# Shaping a nanobody against carbonic anhydrase

A phenylalanine on a helix of the target, carbonic anhydrase, lay among several hydrophobic side chains of the starting nanobody. Beside it ran a loop bearing glutamine, lysine and arginine.

Target sequence: MNELNHLLENNRAWADRINREDPEFFAKLSTQQSPEYLWIGCSDSRVPANQIIDMAPGEVFVHRNIANVVVHTDLNCLSVIQFAVDVLKVKHILVVGHYGCGGVFASLTQKRMGLVDNWIRHVTDVADKHEACLHQAGDLSVQHARLCELNVLEQVVNVCRTTIVRDAWDRGQDLRVHGWVYSLRDGRAHDLRMSVDRADILQERYDAALAQIQADHSER

Starting binder sequence: DVQLVESGGGLVQAGGSLRLSCAASGFTISDQGMYWGRQAPGKGREWVSGISRDGKWTAYASSVKGRFTISRDNAKNTLYLQMNNLKPEDTALYYCVKVSDSFDILGIFDDDWFYWGQGTQVTVSS

Predicted complex (target, then binder):
Amino acid sequence: MNELNHLLENNRAWADRINREDPEFFAKLSTQQSPEYLWIGCSDSRVPANQIIDMAPGEVFVHRNIANVVVHTDLNCLSVIQFAVDVLKVKHILVVGHYGCGGVFASLTQKRMGLVDNWIRHVTDVADKHEACLHQAGDLSVQHARLCELNVLEQVVNVCRTTIVRDAWDRGQDLRVHGWVYSLRDGRAHDLRMSVDRADILQERYDAALAQIQADHSER
Amino acid sequence: DVQLVESGGGLVQAGGSLRLSCAASGFTISDQGMYWGRQAPGKGREWVSGISRDGKWTAYASSVKGRFTISRDNAKNTLYLQMNNLKPEDTALYYCVKVSDSFDILGIFDDDWFYWGQGTQVTVSS
Repeated sequence: MNELNHLLENNRAWADRINREDPEFFAKLSTQQSPEYLWIGCSDSRVPANQIIDMAPGEVFVHRNIANVVVHTDLNCLSVIQFAVDVLKVKHILVVGHYGCGGVFASLTQKRMGLVDNWIRHVTDVADKHEACLHQAGDLSVQHARLCELNVLEQVVNVCRTTIVRDAWDRGQDLRVHGWVYSLRDGRAHDLRMSVDRADILQERYDAALAQIQADHSER
Repeated sequence: DVQLVESGGGLVQAGGSLRLSCAASGFTISDQGMYWGRQAPGKGREWVSGISRDGKWTAYASSVKGRFTISRDNAKNTLYLQMNNLKPEDTALYYCVKVSDSFDILGIFDDDWFYWGQGTQVTVSS
């Protein structure tokens, strides 16, 4: 008995339902891939891109890692960005974090976890950069939520500063980078208002989004 | 066996001082940030202060900032809270707090991420 047979049965049932509803769906999918969106999100199993934004297979190009980090030496993430921008010609890159992120929490609390500490160091660097903002008059839960938002903000900056995105803008490609934070408590995505469509407005958009993050949590 | 044993609480007049201690056993406090929390009568739990692994960064709730000082002695596996200029609203059960050993880096945001000690009572008379 294969203990995973129920997953293959689920897959057959799913494919059968799709074929009944749209007999041409898989034929069309197999001949064309033209998503307008690249999703860079957390590996957290509760944050599946297509389901959150109600999109079908083929509509979203996806990269996921612990804490939705973009590192300029991470060829895995950079290869996904390059293919999305240069080949698929996506119009939007969405950096999507989530409240209640365990990787962000580990960074905030400095809990020693072992090997993964090297990866979440990138989030710790964000925390170090924004140390005063994080620890001003805040409840630990407020600090955690704020670092989730600040991490997305900084990862948007990192995406915008890749050679891939800069070269795309230099050649006039229609490309915009956004930052969202998804709430596990109500299933809603929150736009940090960190949308950038050209290099010369990056600092202005960053400053405005950062100011909004600081104002929104001051009461908690 | 993880244990957080708070001590140093008691009755003190307004304007007075107390020093709380938290003796940790079953884990090494140098592996994480450490925190103090409190619960006043009829109220929920409230974060009071936090300190980084090496003590270089400290943070305080606005209601205690400038009056309370958190510190740690990693060699003695002990956390401290110096409380000065105490006010009646500081009356609470004070807890030493650590990140739970059951914490999962991809886990759910909830109370399972924290381990709270037994607490030590602080009562400030007016």

Positions were numbered sequentially along each chain, without an antibody numbering scheme. All structures and binding effects were computed, and confirming them would take experiments.

## CDR3 and its neighbouring loops

Trial 1 changed the binder from D to Q at position 101 and G to E at position 107. D101 had formed a salt bridge with target K111, and the G107 backbone had hydrogen-bonded to target R46. Predicted affinity decreased relative to the start, which remained the running best. Q101 only grazed K111, and E107 held no lasting contact, so either loss could have been responsible.

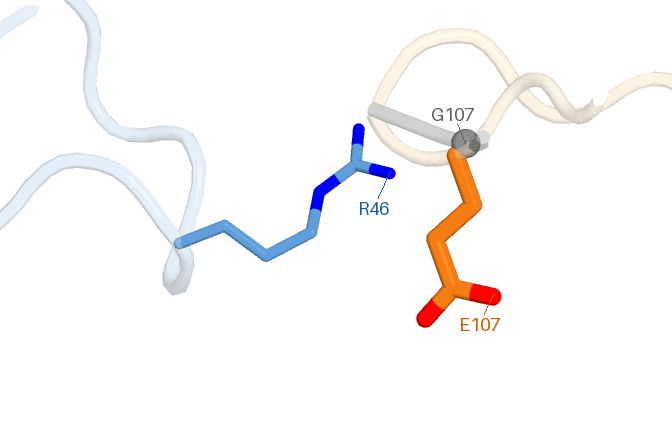
G to E at position 107 near target R46, with the old side chain gray, the new one orange and the target blue. Throughout, dashed lines are the polar contacts of just the one model drawn; some don't hold up in repeat predictions, and the text doesn't count them.

Trial 2 substituted I to V at position 108 and F to I at position 109. I108 had brushed target R46, while F109 had rested on target G100. The predicted effect on affinity was beneficial, and the variant became the running best. Neither new residue touched the target consistently, so the contacts did not explain the gain.

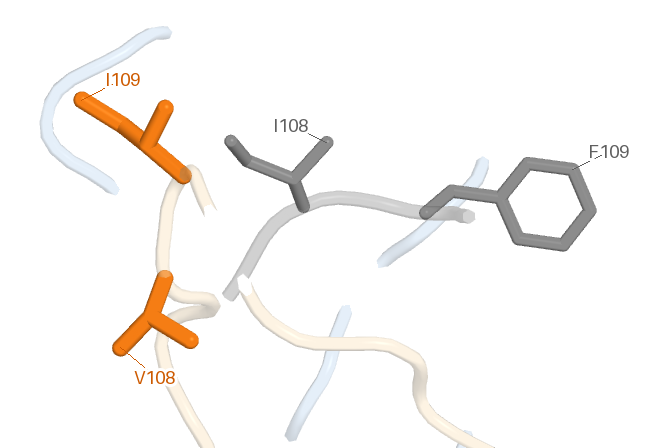
I to V at position 108 and F to I at position 109, with the old binder laid onto the new pose.

Trial 3 substituted F to I at position 103 and I to R at position 105. F103 had covered target G102, F105, A106 and M113. I105 had nestled against target G103, A106, V116 and I120, with a backbone hydrogen bond to G103. So edited, the binder was expected to bind far less strongly, and the pair was discarded. I103 merely skimmed M113, and R105 disengaged. This largely nonpolar patch probably suited an aromatic ring and an uncharged branched chain better than their replacements.

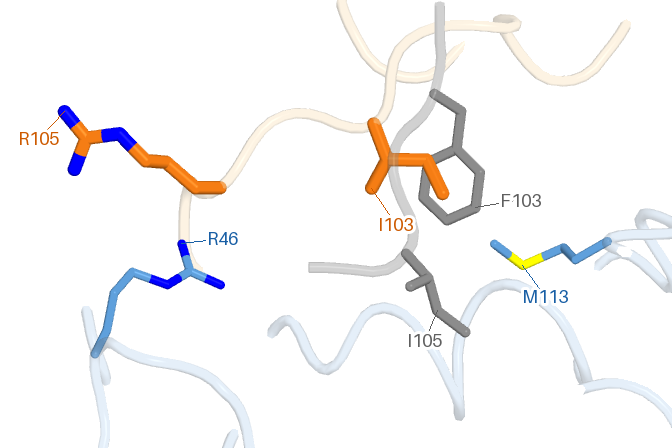
F to I at position 103 and I to R at position 105 near target R46 and M113, with the old binder overlaid.

Trial 4 paired R to P at position 53, in CDR2, with I to K at position 105. R53 had leaned on and hydrogen-bonded to target Q110, while I105 had occupied the nonpolar patch. The variant was predicted to engage the target far less strongly than the running best did, and was dropped. P53 still touched Q110, but K105 made no stable contact, and the binder shifted, losing CDR1 backbone bonds to target T109 and R112. Charge at position 105 was again a suspect, although proline's inability to donate hydrogen bonds may also have mattered.

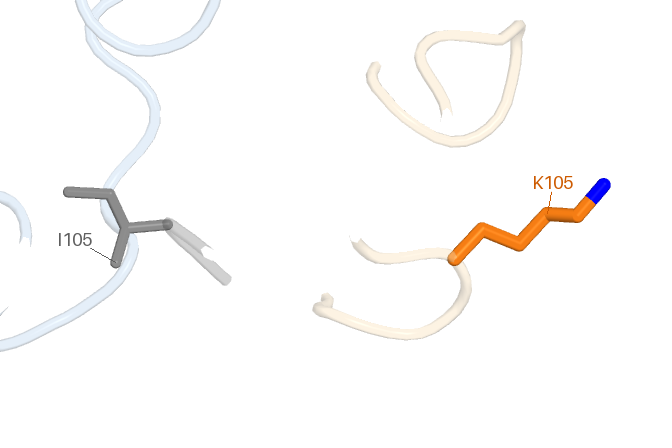
I to K at position 105, with the old binder laid onto the new pose.

## Around target T109 and I66

Trial 5 substituted G to P at position 33 and Y to S at position 35. G33 had shared a backbone hydrogen bond with target T109, and Y35 had lain against target T109 and L140. Of the two designs, the running best was predicted to be much the better binder, and it stayed. P33 touched T109 without that bond, and S35 lost contact. Proline's missing amide hydrogen and serine's short reach were both plausible causes.

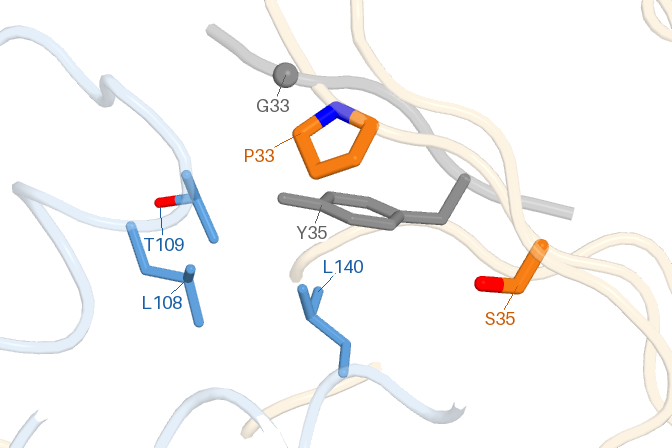
G to P at position 33 and Y to S at position 35, with target L108, T109 and L140.

Trial 6 substituted W to F at position 57 and V to L at position 99. W57 had contacted target H135, and V99 had met target F105, T109 and K111. The pair was predicted to strengthen binding and was carried forward. F57 settled against target A127 and E131, and L99 kept T109 and K111. Binder Y35 now reached target F105 and hydrogen-bonded to T109. The resized side chains may have seated the binder better, though their contributions could not be separated.

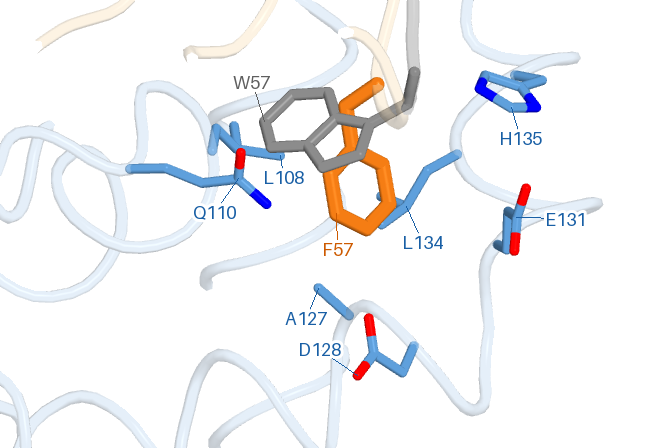
W to F at position 57 near target A127, E131, L134 and H135, with the old binder overlaid.

Trial 7 substituted S to N at position 102 and L to A at position 106. S102 had lacked a regular partner, while L106 had pressed on target I66. Computed affinity increased, making this variant the running best. N102 remained unengaged and A106 only brushed target D44 and I66, but the backbone of binder V108 gained a hydrogen bond to D44. The pair perhaps let CDR3 settle closer.

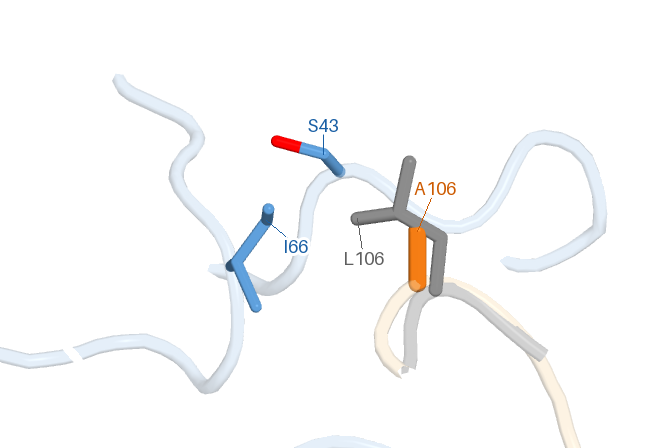
L to A at position 106, with target S43 and I66.

## CDR1 and CDR2 beside target Q110 and K111

Trial 8 substituted Q to E at position 32 and T to I at position 58. Q32 had touched target K111, and the T58 backbone had hydrogen-bonded to target Q143. Essentially no effect on affinity was expected, and neither substitution was kept. E32 added a salt bridge to K111, and I58 preserved the backbone bond. Losses elsewhere, including the bridge from binder K56 to target E131, may have offset the new charge pair.

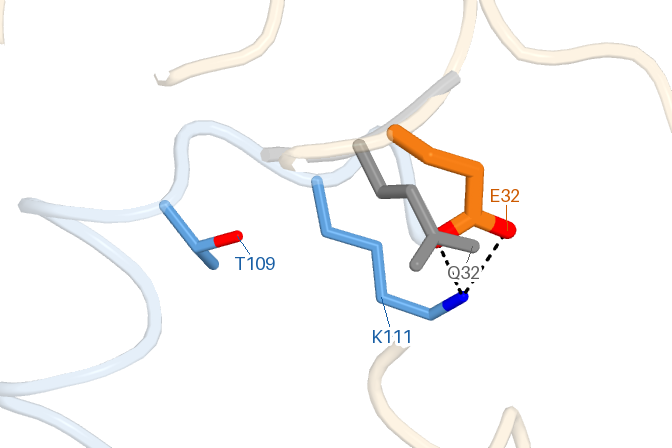
Q to E at position 32, with target T109 and K111.

Trial 9 combined D to L at position 54 with T to I at position 58. D54 had hydrogen-bonded to target Q110 through both backbone and side chain. With these substitutions, the binder was predicted to bind about as strongly, so the running best stood. Both positions kept their backbone bonds, and L54 lay against Q110, apparently an even exchange of polar contact for packing.

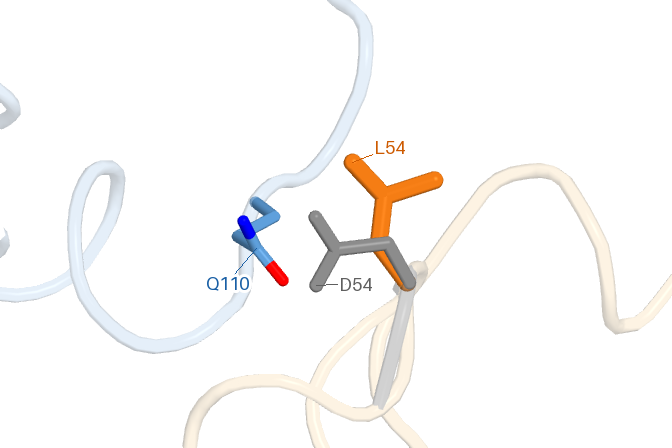
D to L at position 54, with target Q110.

Trial 10 joined I to F at position 29 with D to L at position 54. Unlike D54, I29 had made no sustained target contact. The variant was modelled as engaging the target far less strongly than the running best did, and was set aside. F29 found no partner and L54 kept its backbone bond, but binder G33 and Y35 lost their hydrogen bonds to target T109. Because L54 had just been tolerated, a disturbance of CDR1 by the bulkier F29 seemed likelier.

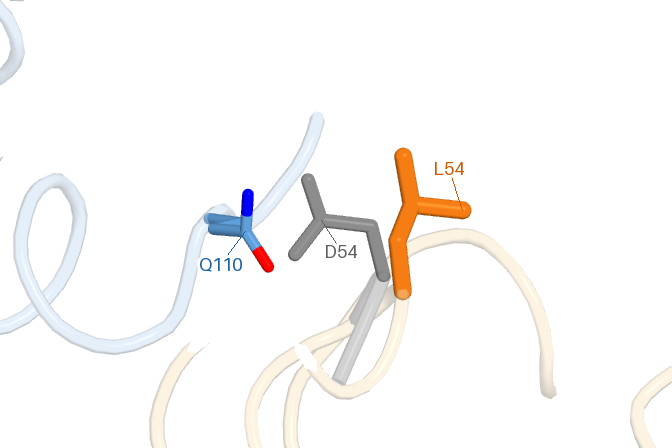
D to L at position 54, beside target Q110.

Trial 11 combined I to F at position 29 with T to I at position 58, the partner of target Q143. Between this variant and the running best, the predictions strongly preferred the running best, which was retained. I58 kept its bond and F29 stayed out of contact, while binder R53 lost a bond to target Q110 and binder K56 its bridge to target E131. Together, trials 9 to 11 implicated F29, probably acting indirectly through loop shape.

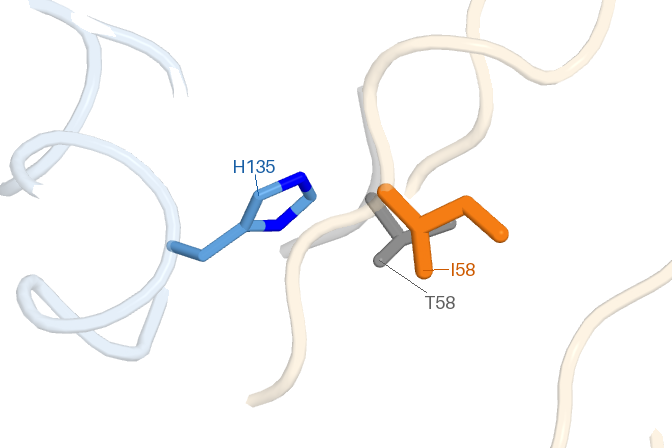
T to I at position 58, with target H135.

Trial 12 coupled D to L at position 54 with G to S at position 55. D54 had bonded to target Q110, whereas G55 had no persistent contact. The pair was predicted to leave binding about unchanged and was not adopted. L54 again rested on Q110 and S55 grazed it, suggesting that this turn tolerated some variety.

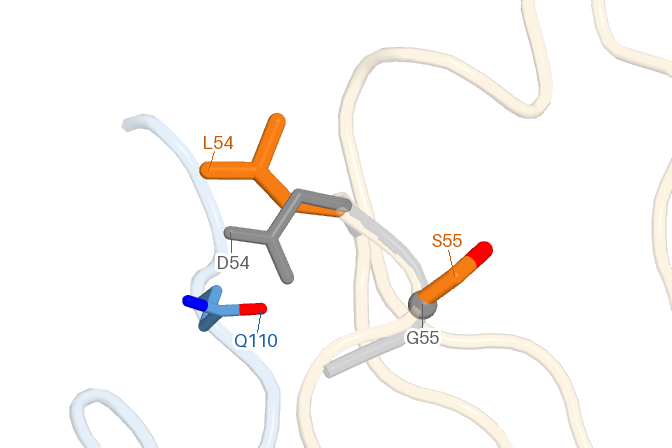
D to L at position 54 and G to S at position 55, with target Q110.

## The target helices bearing F105 and E131

Trial 13 substituted I to T at position 109 and W to H at position 113. I109 had by now come to touch target G100 and H144, with a backbone bond to G100, and W113 had covered target G102 and F105. Predicted affinity fell relative to the running best, and the pair was rejected. T109 of the binder kept the bond and met target F105, but H113 lost contact. The smaller, more polar pair probably covered this surface less well.

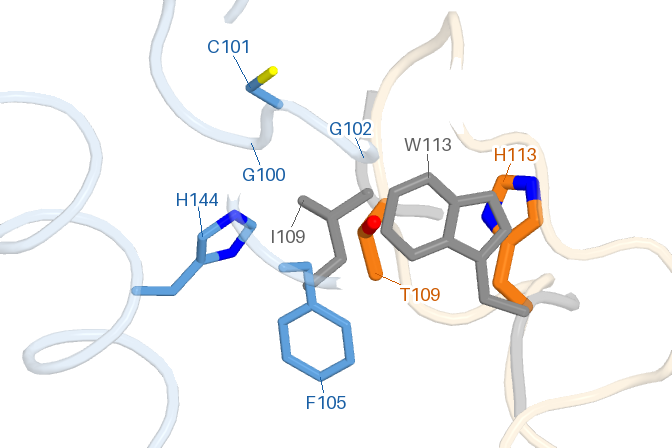
I to T at position 109 and W to H at position 113, with target G100, G102, F105 and H144.

Trial 14 substituted S to T at position 30 and K to L at position 56. S30 had skimmed target R112. K56 had formed salt bridges with target D128 and E131 and a backbone bond to target H135. The computed effect on affinity was detrimental, leaving the running best in place. T30 behaved like the serine, while L56 retained only packing against E131. Losing the positive charge opposite these acidic residues was the likely cost.

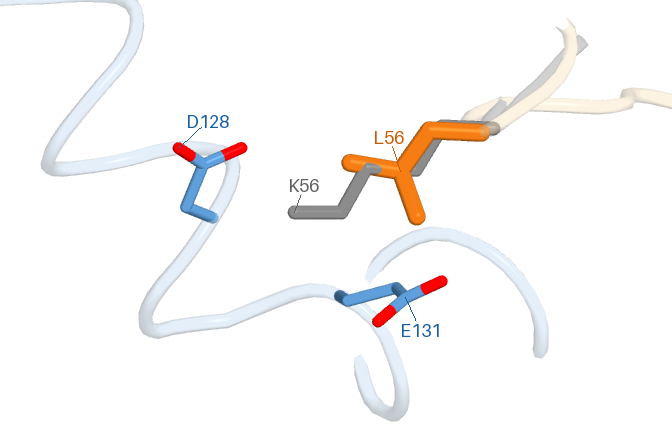
K to L at position 56, with target D128 and E131.

Trial 15 substituted K to Y at position 56 and L to V at position 99. K56 had bridged the same acidic pair, and L99 had touched target F105, T109 and K111. Edited this way, the binder was expected to bind far less strongly, and the variant was discarded. Y56 held no lasting contact. V99 kept leucine's partners, yet the contacts that binder G33 and Y35 had gained in trial 6 disappeared. Both the lost charge and an indirect effect of valine may have contributed.

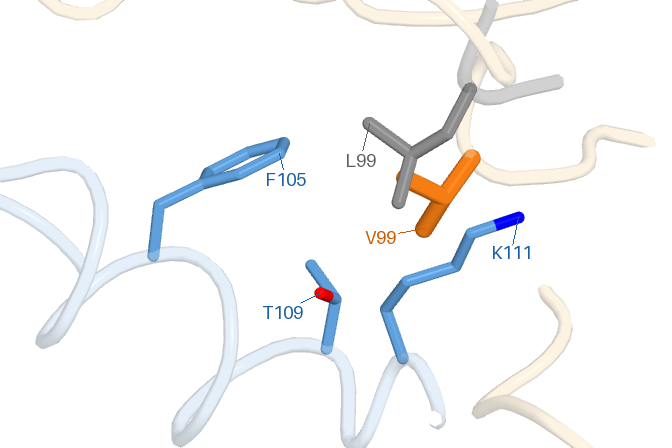
L to V at position 99, with target F105, T109 and K111.

## The whole interface

The overall best design came from trial 7. It carried W to F at position 57, V to L at 99, S to N at 102, L to A at 106, I to V at 108 and F to I at 109. It was predicted to bind far better than the start, with a confidently modelled interface.

Final binder sequence: DVQLVESGGGLVQAGGSLRLSCAASGFTISDQGMYWGRQAPGKGREWVSGISRDGKFTAYASSVKGRFTISRDNAKNTLYLQMNNLKPEDTALYYCVKLSDNFDIAGVIDDDWFYWGQGTQVTVSS

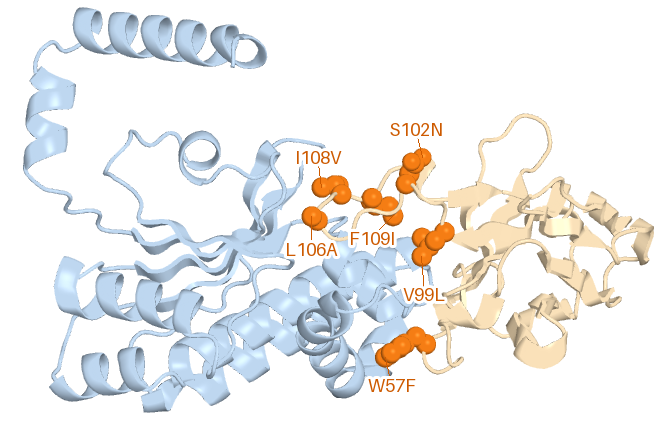
The final complex, with the target pale blue, the binder pale orange and side chains that differ from the start as orange spheres.

The predictions favored a binder that covered the target's F105 helix and its surroundings with hydrophobic side chains: aromatics at binder positions 35, 103, 113 and 114, leucine at 99 and isoleucine at 105. They also favored lysine at 56, facing target D128 and E131, and glycine at 33, whose backbone bonded to target T109. Smaller nonpolar residues were preferred at 57, 106, 108 and 109, although each arrived as part of a pair. Binder positions 52 to 54 held target Q110, with some latitude in the side chain at 54.

The changes to avoid, on the same paired evidence, were positive charge at binder position 105, loss of charge at 56, phenylalanine at 29, proline at 33 or 53, and shrinking the aromatics at 35, 103 or 113.